Engineer: The target is gamma-glutamylcyclotransferase from Pseudonocardiaceae, possibly a single domain of it. The binder is a 64-residue helical minibinder.
Target sequence: MEGPYADERFPADPYPGAVPPTSFVHVDRTGLPLVAGLVAGEPLDDWLAARGAAPSSARLAVLSYGSNRNPSKITWLREFLGLGPEPVVVLRVRTSGLAAVWAYGLRTRDGARPAVLAAVPGVVEEHAVWLATPEQVAVLNACEGASPDGDGRYRLARMRTGEVRTDDGTLLPDVHAYVGNAPARHPLLVDGAMVRCADVPQEVARTLVGEAHAPREQGRQAADDTEVWTAPGSGLRALSLTTTTATSEISDATAR
Starting binder sequence: TFFDELKKAMKEKGVTDVKDFKKLFKELVKELGLDSSFFGDFDEDDFSYKYYFEELVKNDENKD
What does the site look like?

Analyst: It mixes greasy and charged surface. Target residues Trp76, Phe80 and Leu81 form a hydrophobic patch; Arg107, Arg109, Arg153 and Arg185 supply positive charge; Asp13 is an acidic spot, and Ala142 to Ser147 line another edge. The starting binder meets the patch with Phe2, Phe3, Phe38, Phe39 and Phe42, and the arginines with Asp35, Asp41, Asp43 and Glu44. The structures and the effects described here are all model predictions; no experiment has tested them.

Engineer: Round 1 pairs p.Phe47Asn with p.Tyr52Asn. True or false: relative to the current lead, the pair would favor binding to the target.

Analyst: Both sit in helix 4. Phe47 packs on target Ala146, Ser147 and Pro148; Tyr52 packs on Leu81 and Ala142, and its side chain hydrogen-bonds to Leu81's backbone. False; the pair is predicted to disfavor binding, by a wide margin, so the starting design remains the lead. The model offers no dependable pose, so contacts cannot explain the loss.

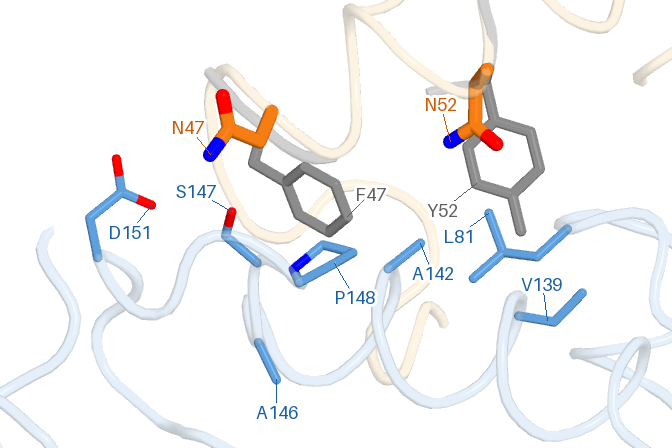
p.Phe47Asn and p.Tyr52Asn laid onto the earlier pose, near target Leu81, Ala146 and Pro148; old side chains gray, new ones orange, target blue. Throughout, dashed lines are the polar contacts of just the one model drawn; the discussion ignores those that don't recur across predictions.

Engineer: Round 2 pairs p.Phe47Asn with p.Asn59Lys. Should this be considered a gain-of-binding variant?

Analyst: Phe47 has the contacts just described; Asn59, also in helix 4, has no steady target contact. Yes, it is predicted to gain binding, by a clear margin, and becomes the current lead. Asn47 only grazes Gly145, Asp151, Gly152 and Arg153, and Lys59 still touches nothing steadily. Elsewhere, binder Ser37 gains a hydrogen bond to Asp13 and Phe25 now packs on Leu81. The contacts don't show which replacement matters.

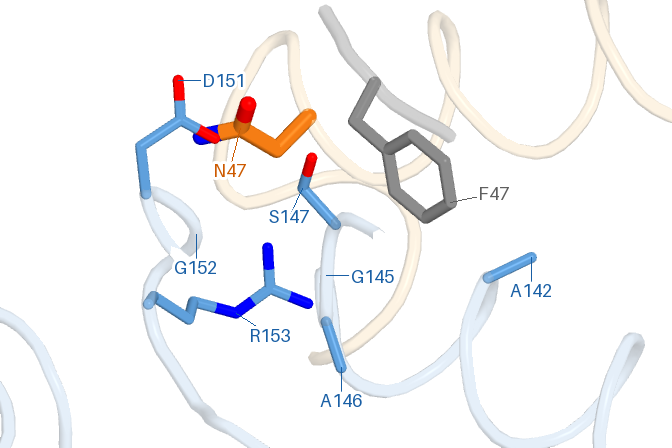
p.Phe47Asn near target Ala146, Ser147, Asp151 and Arg153.

Engineer: Round 3 is p.Ser37Glu with p.Asp43Met. Does the double variant enhance binding of the binder to the target?

Analyst: Ser37, in helix 3, hydrogen-bonds to target Asp13; Asp43, in a loop, forms a salt bridge with Arg109. No, it is predicted to reduce binding clearly, and the lead stands. Glu37 now sits near Asp13, and Met43 packs on Arg109. The likely reason is charge: one repulsion added, one attraction lost.

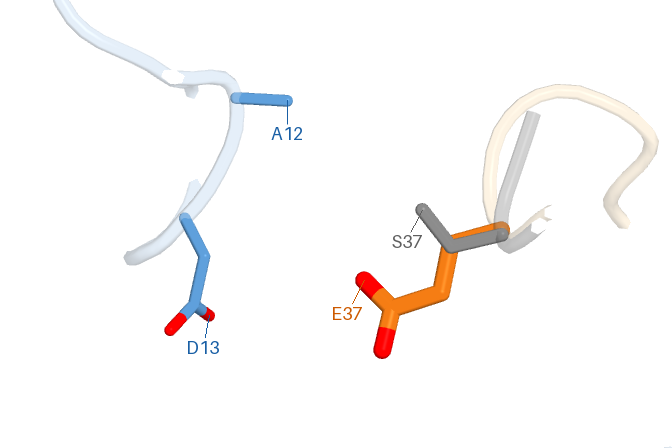
p.Ser37Glu near target Ala12 and Asp13.

Engineer: Round 4 is p.Phe25Tyr with p.Ser37Lys. True or false: relative to the current lead, this would favor binding.

Analyst: Phe25, in helix 2, packs on target Leu81, and Ser37 hydrogen-bonds to Asp13. True; binding is predicted to improve clearly, and this design takes over as the lead. Tyr25's side chain hydrogen-bonds to Phe80's backbone, while Lys37 packs on Asp13 and forms a salt bridge with it. Lysine's opposite charge probably suits Asp13, though the pair doesn't separate the two contributions.

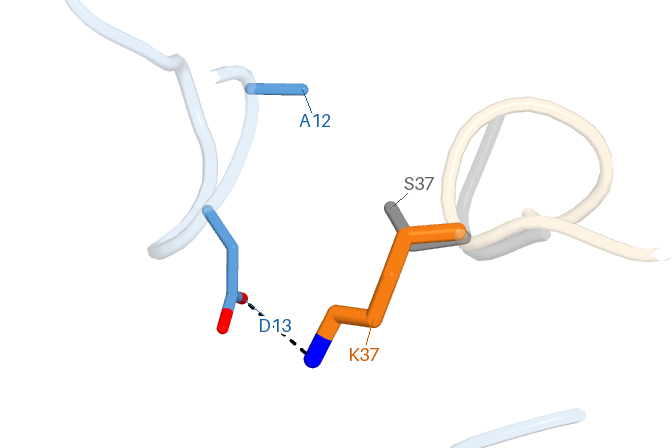
p.Ser37Lys near target Ala12 and Asp13.

Engineer: Round 5 is p.Glu44Asp with p.Tyr52Asn. Is this a gain-of-binding variant?

Analyst: Glu44, in a loop, hydrogen-bonds to target Thr108, packs on Thr108 and Arg153, and forms a salt bridge with Arg185. Tyr52 packs on Leu81. No, it is predicted to lose binding heavily; the lead is unchanged. Asp44 keeps the hydrogen bonds and the salt bridge. Asn52 hydrogen-bonds to Leu81's backbone but no longer packs there, so the missing aromatic ring may be the costlier change.

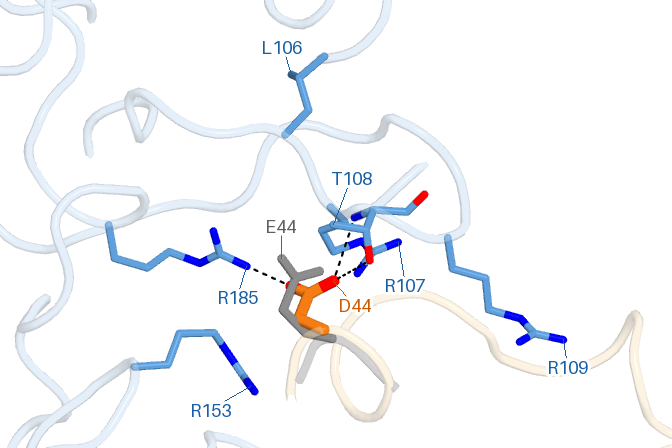
p.Glu44Asp near target Arg107, Thr108, Arg153 and Arg185.

Engineer: Round 6 is p.Phe38Met with p.Asp43Leu. Does it enhance binding?

Analyst: Phe38, in helix 3, packs on target Ala12, Ser72, Lys73 and Trp76; Asp43 pairs with Arg109. No, binding is predicted to drop clearly, and the replacements are not kept. Met38 retains all its partners but Lys73. Leu43 packs on Arg109 but carries no charge to pair with it, a plausible cause.

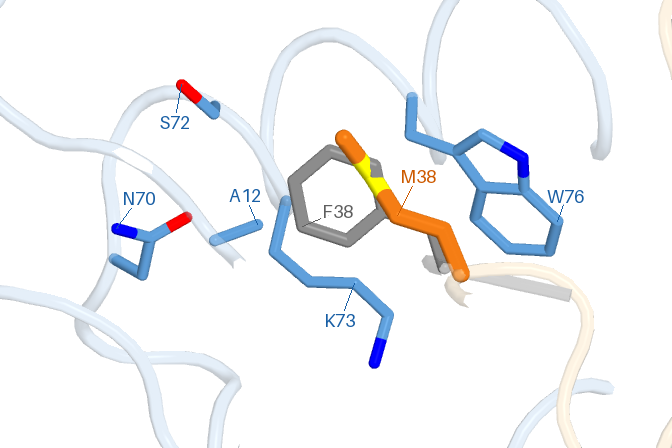
p.Phe38Met near target Ala12, Ser72, Lys73 and Trp76.

Engineer: Round 7 is p.Gly40Tyr with p.Phe42Leu. True or false: it would favor binding, relative to the current lead.

Analyst: Both are in helix 3. Gly40 merely brushes target Arg107 and Arg109; Phe42 packs on Trp76, Leu81 and Cys143. False; it is predicted to disfavor binding strongly, and the lead holds. Tyr40 packs on Arg109, but Leu42 keeps only Leu81. The smaller, non-aromatic leucine may cover too little of the patch, though Tyr40's bulk could also matter.

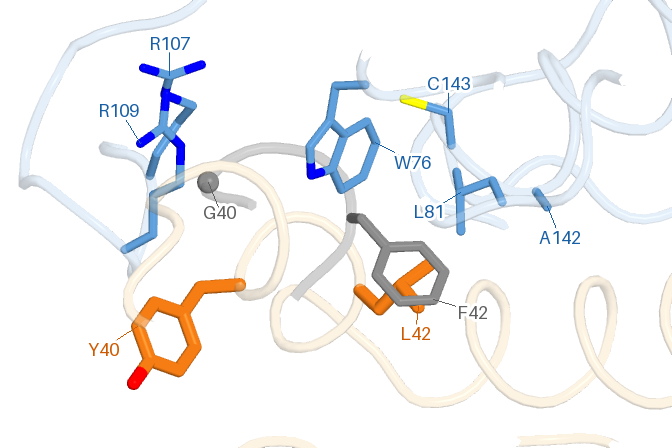
p.Gly40Tyr and p.Phe42Leu near target Trp76, Leu81, Arg109 and Cys143.

Engineer: Round 8 is p.Asp43Leu with p.Tyr51Ala. Should it count as a gain of binding?

Analyst: Asp43 pairs with target Arg109. Tyr51, in helix 4, packs on Ala142, Gly145, Ala146 and Ser147, and hydrogen-bonds to Ser147 and Asp151. No, a clear loss is predicted, and the lead carries on. Leu43 packs on Arg109, and Ala51 touches only Ala142. Alanine is probably too small, and lacks the hydroxyl, to replace tyrosine.

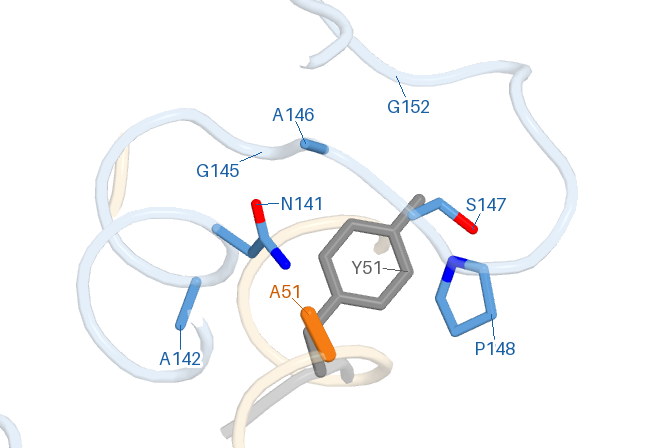
p.Tyr51Ala near target Ala142, Gly145, Ala146 and Ser147.

Engineer: Round 9 is p.Thr1Ser with p.Tyr49Met. Does this variant enhance binding?

Analyst: Neither Thr1, in the leading loop, nor Tyr49, in helix 4, has a steady target contact. No, it is predicted to reduce binding by a large margin, so the lead stays. Ser1 packs on target Glu79 and Met49 touches nothing steadily, yet the whole pose shifts and binder Asp41 loses salt bridges with Lys73 and Arg107. Nothing at the two replaced positions explains why.

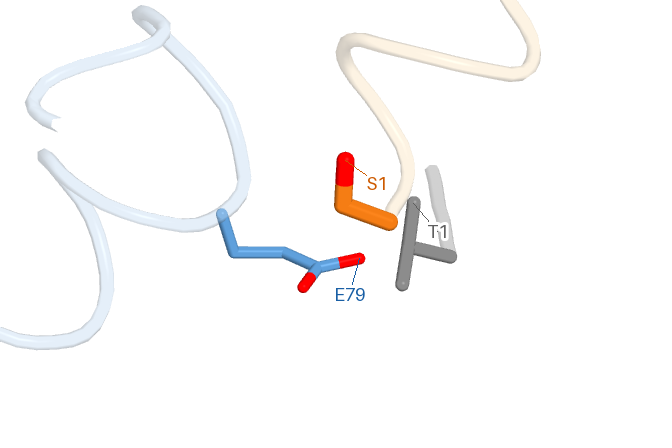
p.Thr1Ser near target Glu79.

Engineer: Round 10 is p.Phe42Trp with p.Glu44Ala. True or false: this would favor binding over the current lead.

Analyst: Phe42 packs on target Trp76, Leu81 and Cys143; Glu44 binds Thr108 and pairs with Arg185. False; binding is predicted to suffer badly, and the lead is retained. Trp42 keeps all three partners, whereas Ala44 only skims Arg153. Losing glutamate's charge and hydrogen bonds is the likelier cause, but the pair leaves that open.

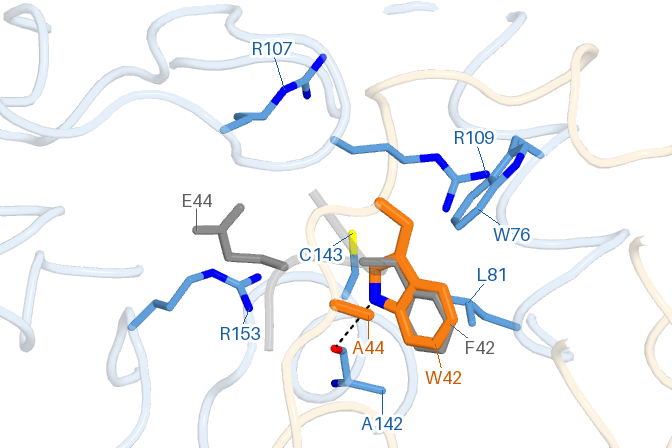
p.Phe42Trp and p.Glu44Ala near target Trp76, Leu81, Cys143 and Arg153.

Engineer: Round 11 is p.Gly40Ala with p.Asp45Glu. Is it a gain-of-binding variant?

Analyst: Gly40 brushes target Arg107 and Arg109; Asp45, in a loop, packs on Arg153 and forms a salt bridge with it. No, a large loss of binding is predicted, and the lead remains. Ala40 now packs on both arginines, and Glu45 keeps the contacts aspartate had. These contacts don't account for the drop.

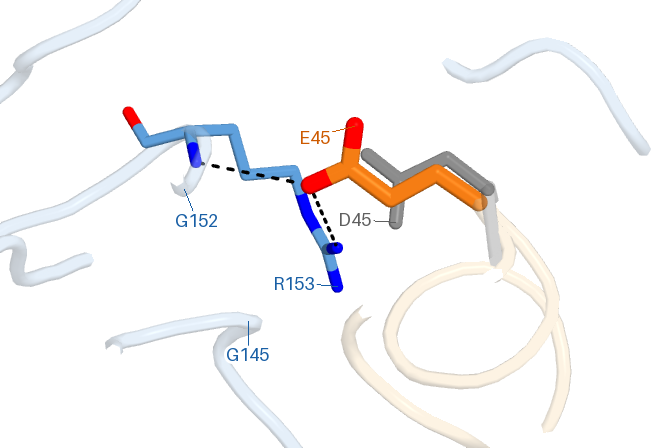
p.Asp45Glu near target Gly145, Gly152 and Arg153.

Engineer: Round 12 is p.Phe39Val with p.Phe42Tyr. Does it enhance binding?

Analyst: Phe39, in helix 3, packs on target Trp76, Phe80 and Arg109, and Phe42 on Trp76, Leu81 and Cys143. No, binding is predicted to fall sharply; the lead is untouched. The modelled pose is too uncertain to read, so the cause stays open.

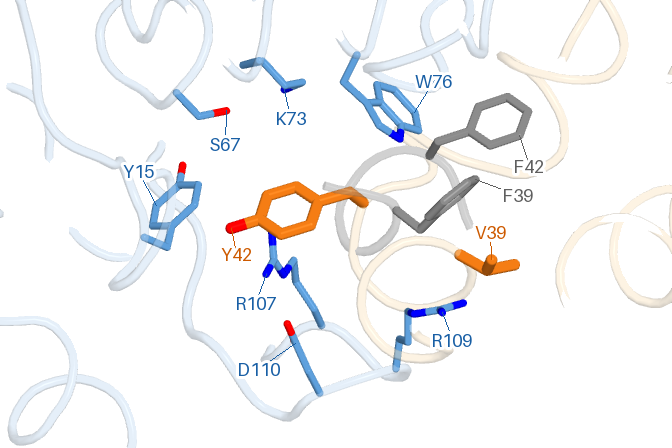
p.Phe39Val and p.Phe42Tyr laid onto the earlier pose, near target Lys73, Trp76, Arg107 and Arg109.

Engineer: Round 13 is p.Lys37Asn with p.Ser48Val. True or false: it would favor binding, relative to the current lead.

Analyst: Lys37 forms a salt bridge with target Asp13. Ser48, in helix 4, hydrogen-bonds to Arg153 and to the backbone of Ala142 and Gly145. False; it is predicted to disfavor binding strongly, and the lead stays. Asn37 hydrogen-bonds to Asp13 and to Ala12's backbone, while Val48 only packs on Ala142. Valine's side chain cannot hydrogen-bond, which may be part of the cost.

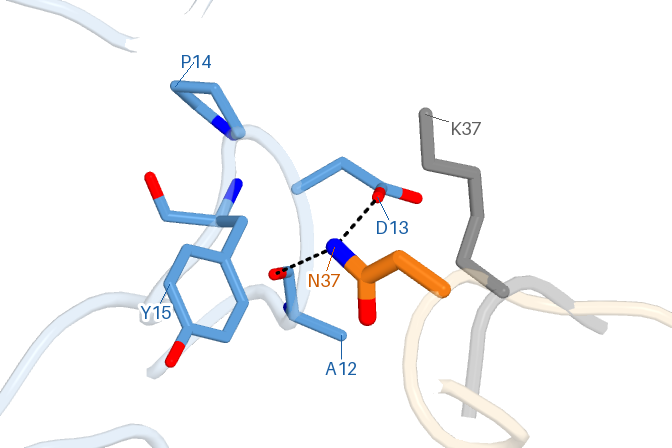
p.Lys37Asn near target Ala12, Asp13 and Tyr15.

Engineer: Round 14 is p.Asp41Asn with p.Phe42His. Should it be considered a gain?

Analyst: Asp41, in helix 3, pairs with target Lys73 and Arg107 despite lying near like-charged Glu144; Phe42 packs on Trp76, Leu81 and Cys143. No, it is predicted to lose binding by a wide margin, leaving the lead in place. The pose shifts, Asn41 only grazes its neighbors, and His42 keeps Trp76 alone. Neutral asparagine cannot form salt bridges, a likely contributor.

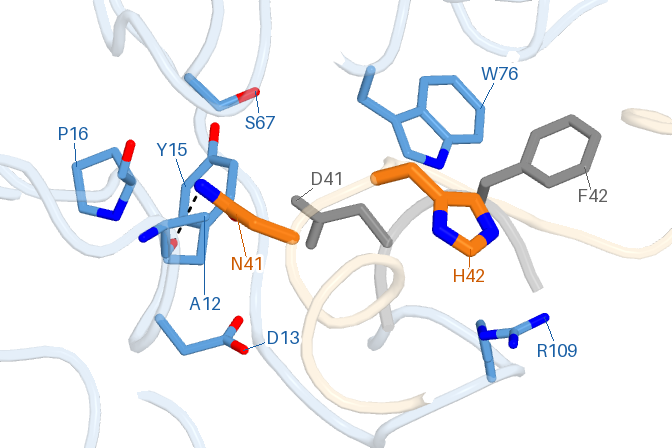
p.Asp41Asn and p.Phe42His, with the old binder laid onto the new pose, near target Ala12, Ser67, Trp76 and Arg109.

Engineer: Round 15 is p.Phe38Met with p.Ser48Pro. Does the variant enhance binding?

Analyst: Phe38 packs on target Ala12, Ser72, Lys73 and Trp76; Ser48 hydrogen-bonds to Arg153 and to the backbone of Ala142 and Gly145. No, binding is predicted to weaken greatly, and the lead persists. Met38 just grazes Trp76, and Pro48 packs on Gly145. Proline has no hydroxyl to replace serine's hydrogen bonds, which may contribute.

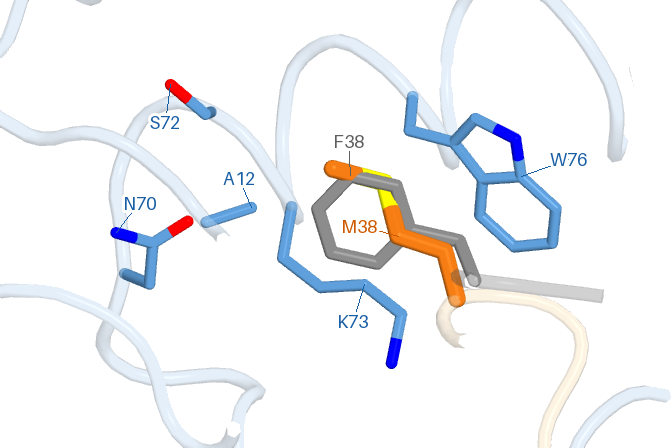
p.Phe38Met near target Ala12, Ser72, Lys73 and Trp76.

Engineer: Round 16 is p.Asp35Leu with p.Asp41Glu. True or false: this would favor binding over the current lead.

Analyst: Asp35, in a loop, pairs with target Arg109, and Asp41 with Lys73 and Arg107. False; a large loss is predicted, and the lead is kept. Leu35 only skims Arg109. Glu41 pairs with Arg153 and Arg185 instead of its former partners. Leucine's missing charge is a plausible cause, but Glu41's rearrangement may count too.

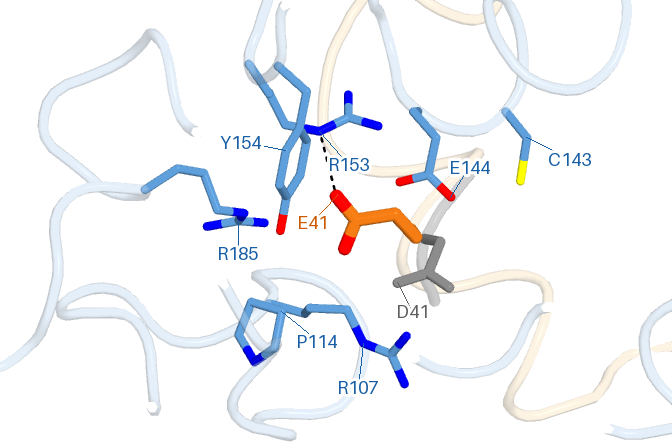
p.Asp41Glu near target Arg107, Glu144, Arg153 and Arg185.

Engineer: Round 17 is p.Asp35Gln with p.Tyr51Met. Is this a gain-of-binding variant?

Analyst: Asp35 pairs with target Arg109; Tyr51 packs along Ala142 to Ser147 and hydrogen-bonds to Ser147 and Asp151. No, it is predicted to lose binding heavily, and the lead is unaltered. Gln35 has no steady contact. Met51 keeps the packing and adds Asn141, but loses the hydrogen bonds. Lost polar and charged contacts fit the result.

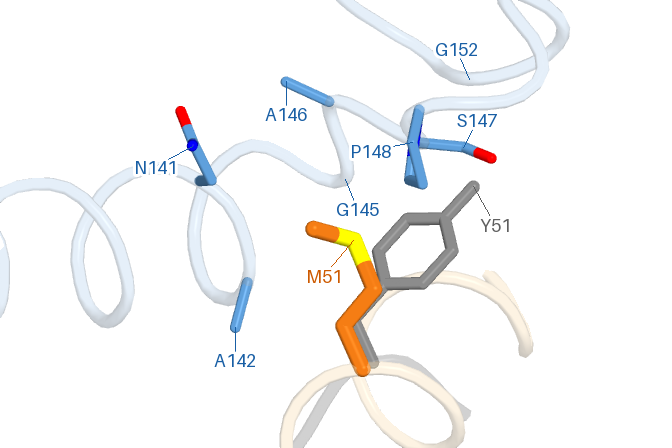
p.Tyr51Met near target Asn141, Ala142, Ala146 and Ser147.

Engineer: Round 18 is p.Phe42Tyr with p.Glu44Thr. Does it enhance binding?

Analyst: Phe42 packs on target Trp76, Leu81 and Cys143; Glu44 binds Thr108 and pairs with Arg185. No, it is predicted to reduce binding by a large margin, and the lead stays. No trustworthy pose emerges, so the contacts offer no explanation.

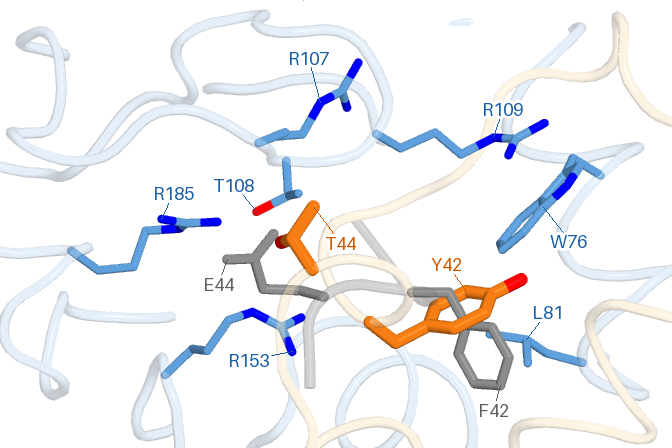
p.Phe42Tyr and p.Glu44Thr near target Trp76, Leu81, Thr108 and Arg185.

Engineer: Which design finishes as the best?

Analyst: The one from round 4, carrying p.Phe25Tyr, p.Ser37Lys, p.Phe47Asn and p.Asn59Lys. It is predicted to bind far better than the starting design, with a confidently modelled interface.
Final binder sequence: TFFDELKKAMKEKGVTDVKDFKKLYKELVKELGLDSKFFGDFDEDDNSYKYYFEELVKKDENKD

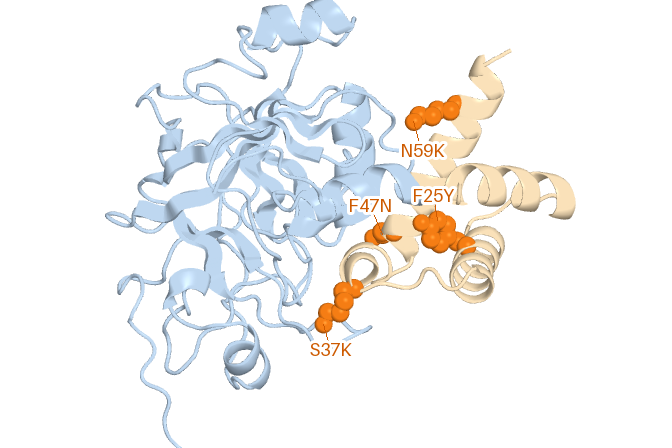
The whole final complex, target pale blue and binder pale orange, with the side chains that differ from the start as orange spheres.

Engineer: So what does this target want from a binder?

Analyst: The predictions favor aromatic side chains against the greasy patch: Phe38, Phe39 and Phe42 around Trp76, and Tyr52 on Leu81. Every replacement tried there sits in a losing pair, even Trp42, which keeps its contacts. They favor acids facing the arginines: Asp35 and Asp43 for Arg109, Asp41 for Arg107 and Lys73, Glu44 for Arg185 and Thr108, Asp45 for Arg153. Position 37 favors lysine beside Asp13; glutamate and asparagine appear only in losing pairs. Ser48 and Tyr51 seem worth keeping for their hydrogen bonds, and Gly40 is best left alone. Position 47 tolerates asparagine, at least alongside Lys59.

What to avoid is neutral or greasy side chains opposite the arginines, negative charge near Asp13, and trimming the aromatics. Since replacements came in pairs, the blame at any single position remains an inference.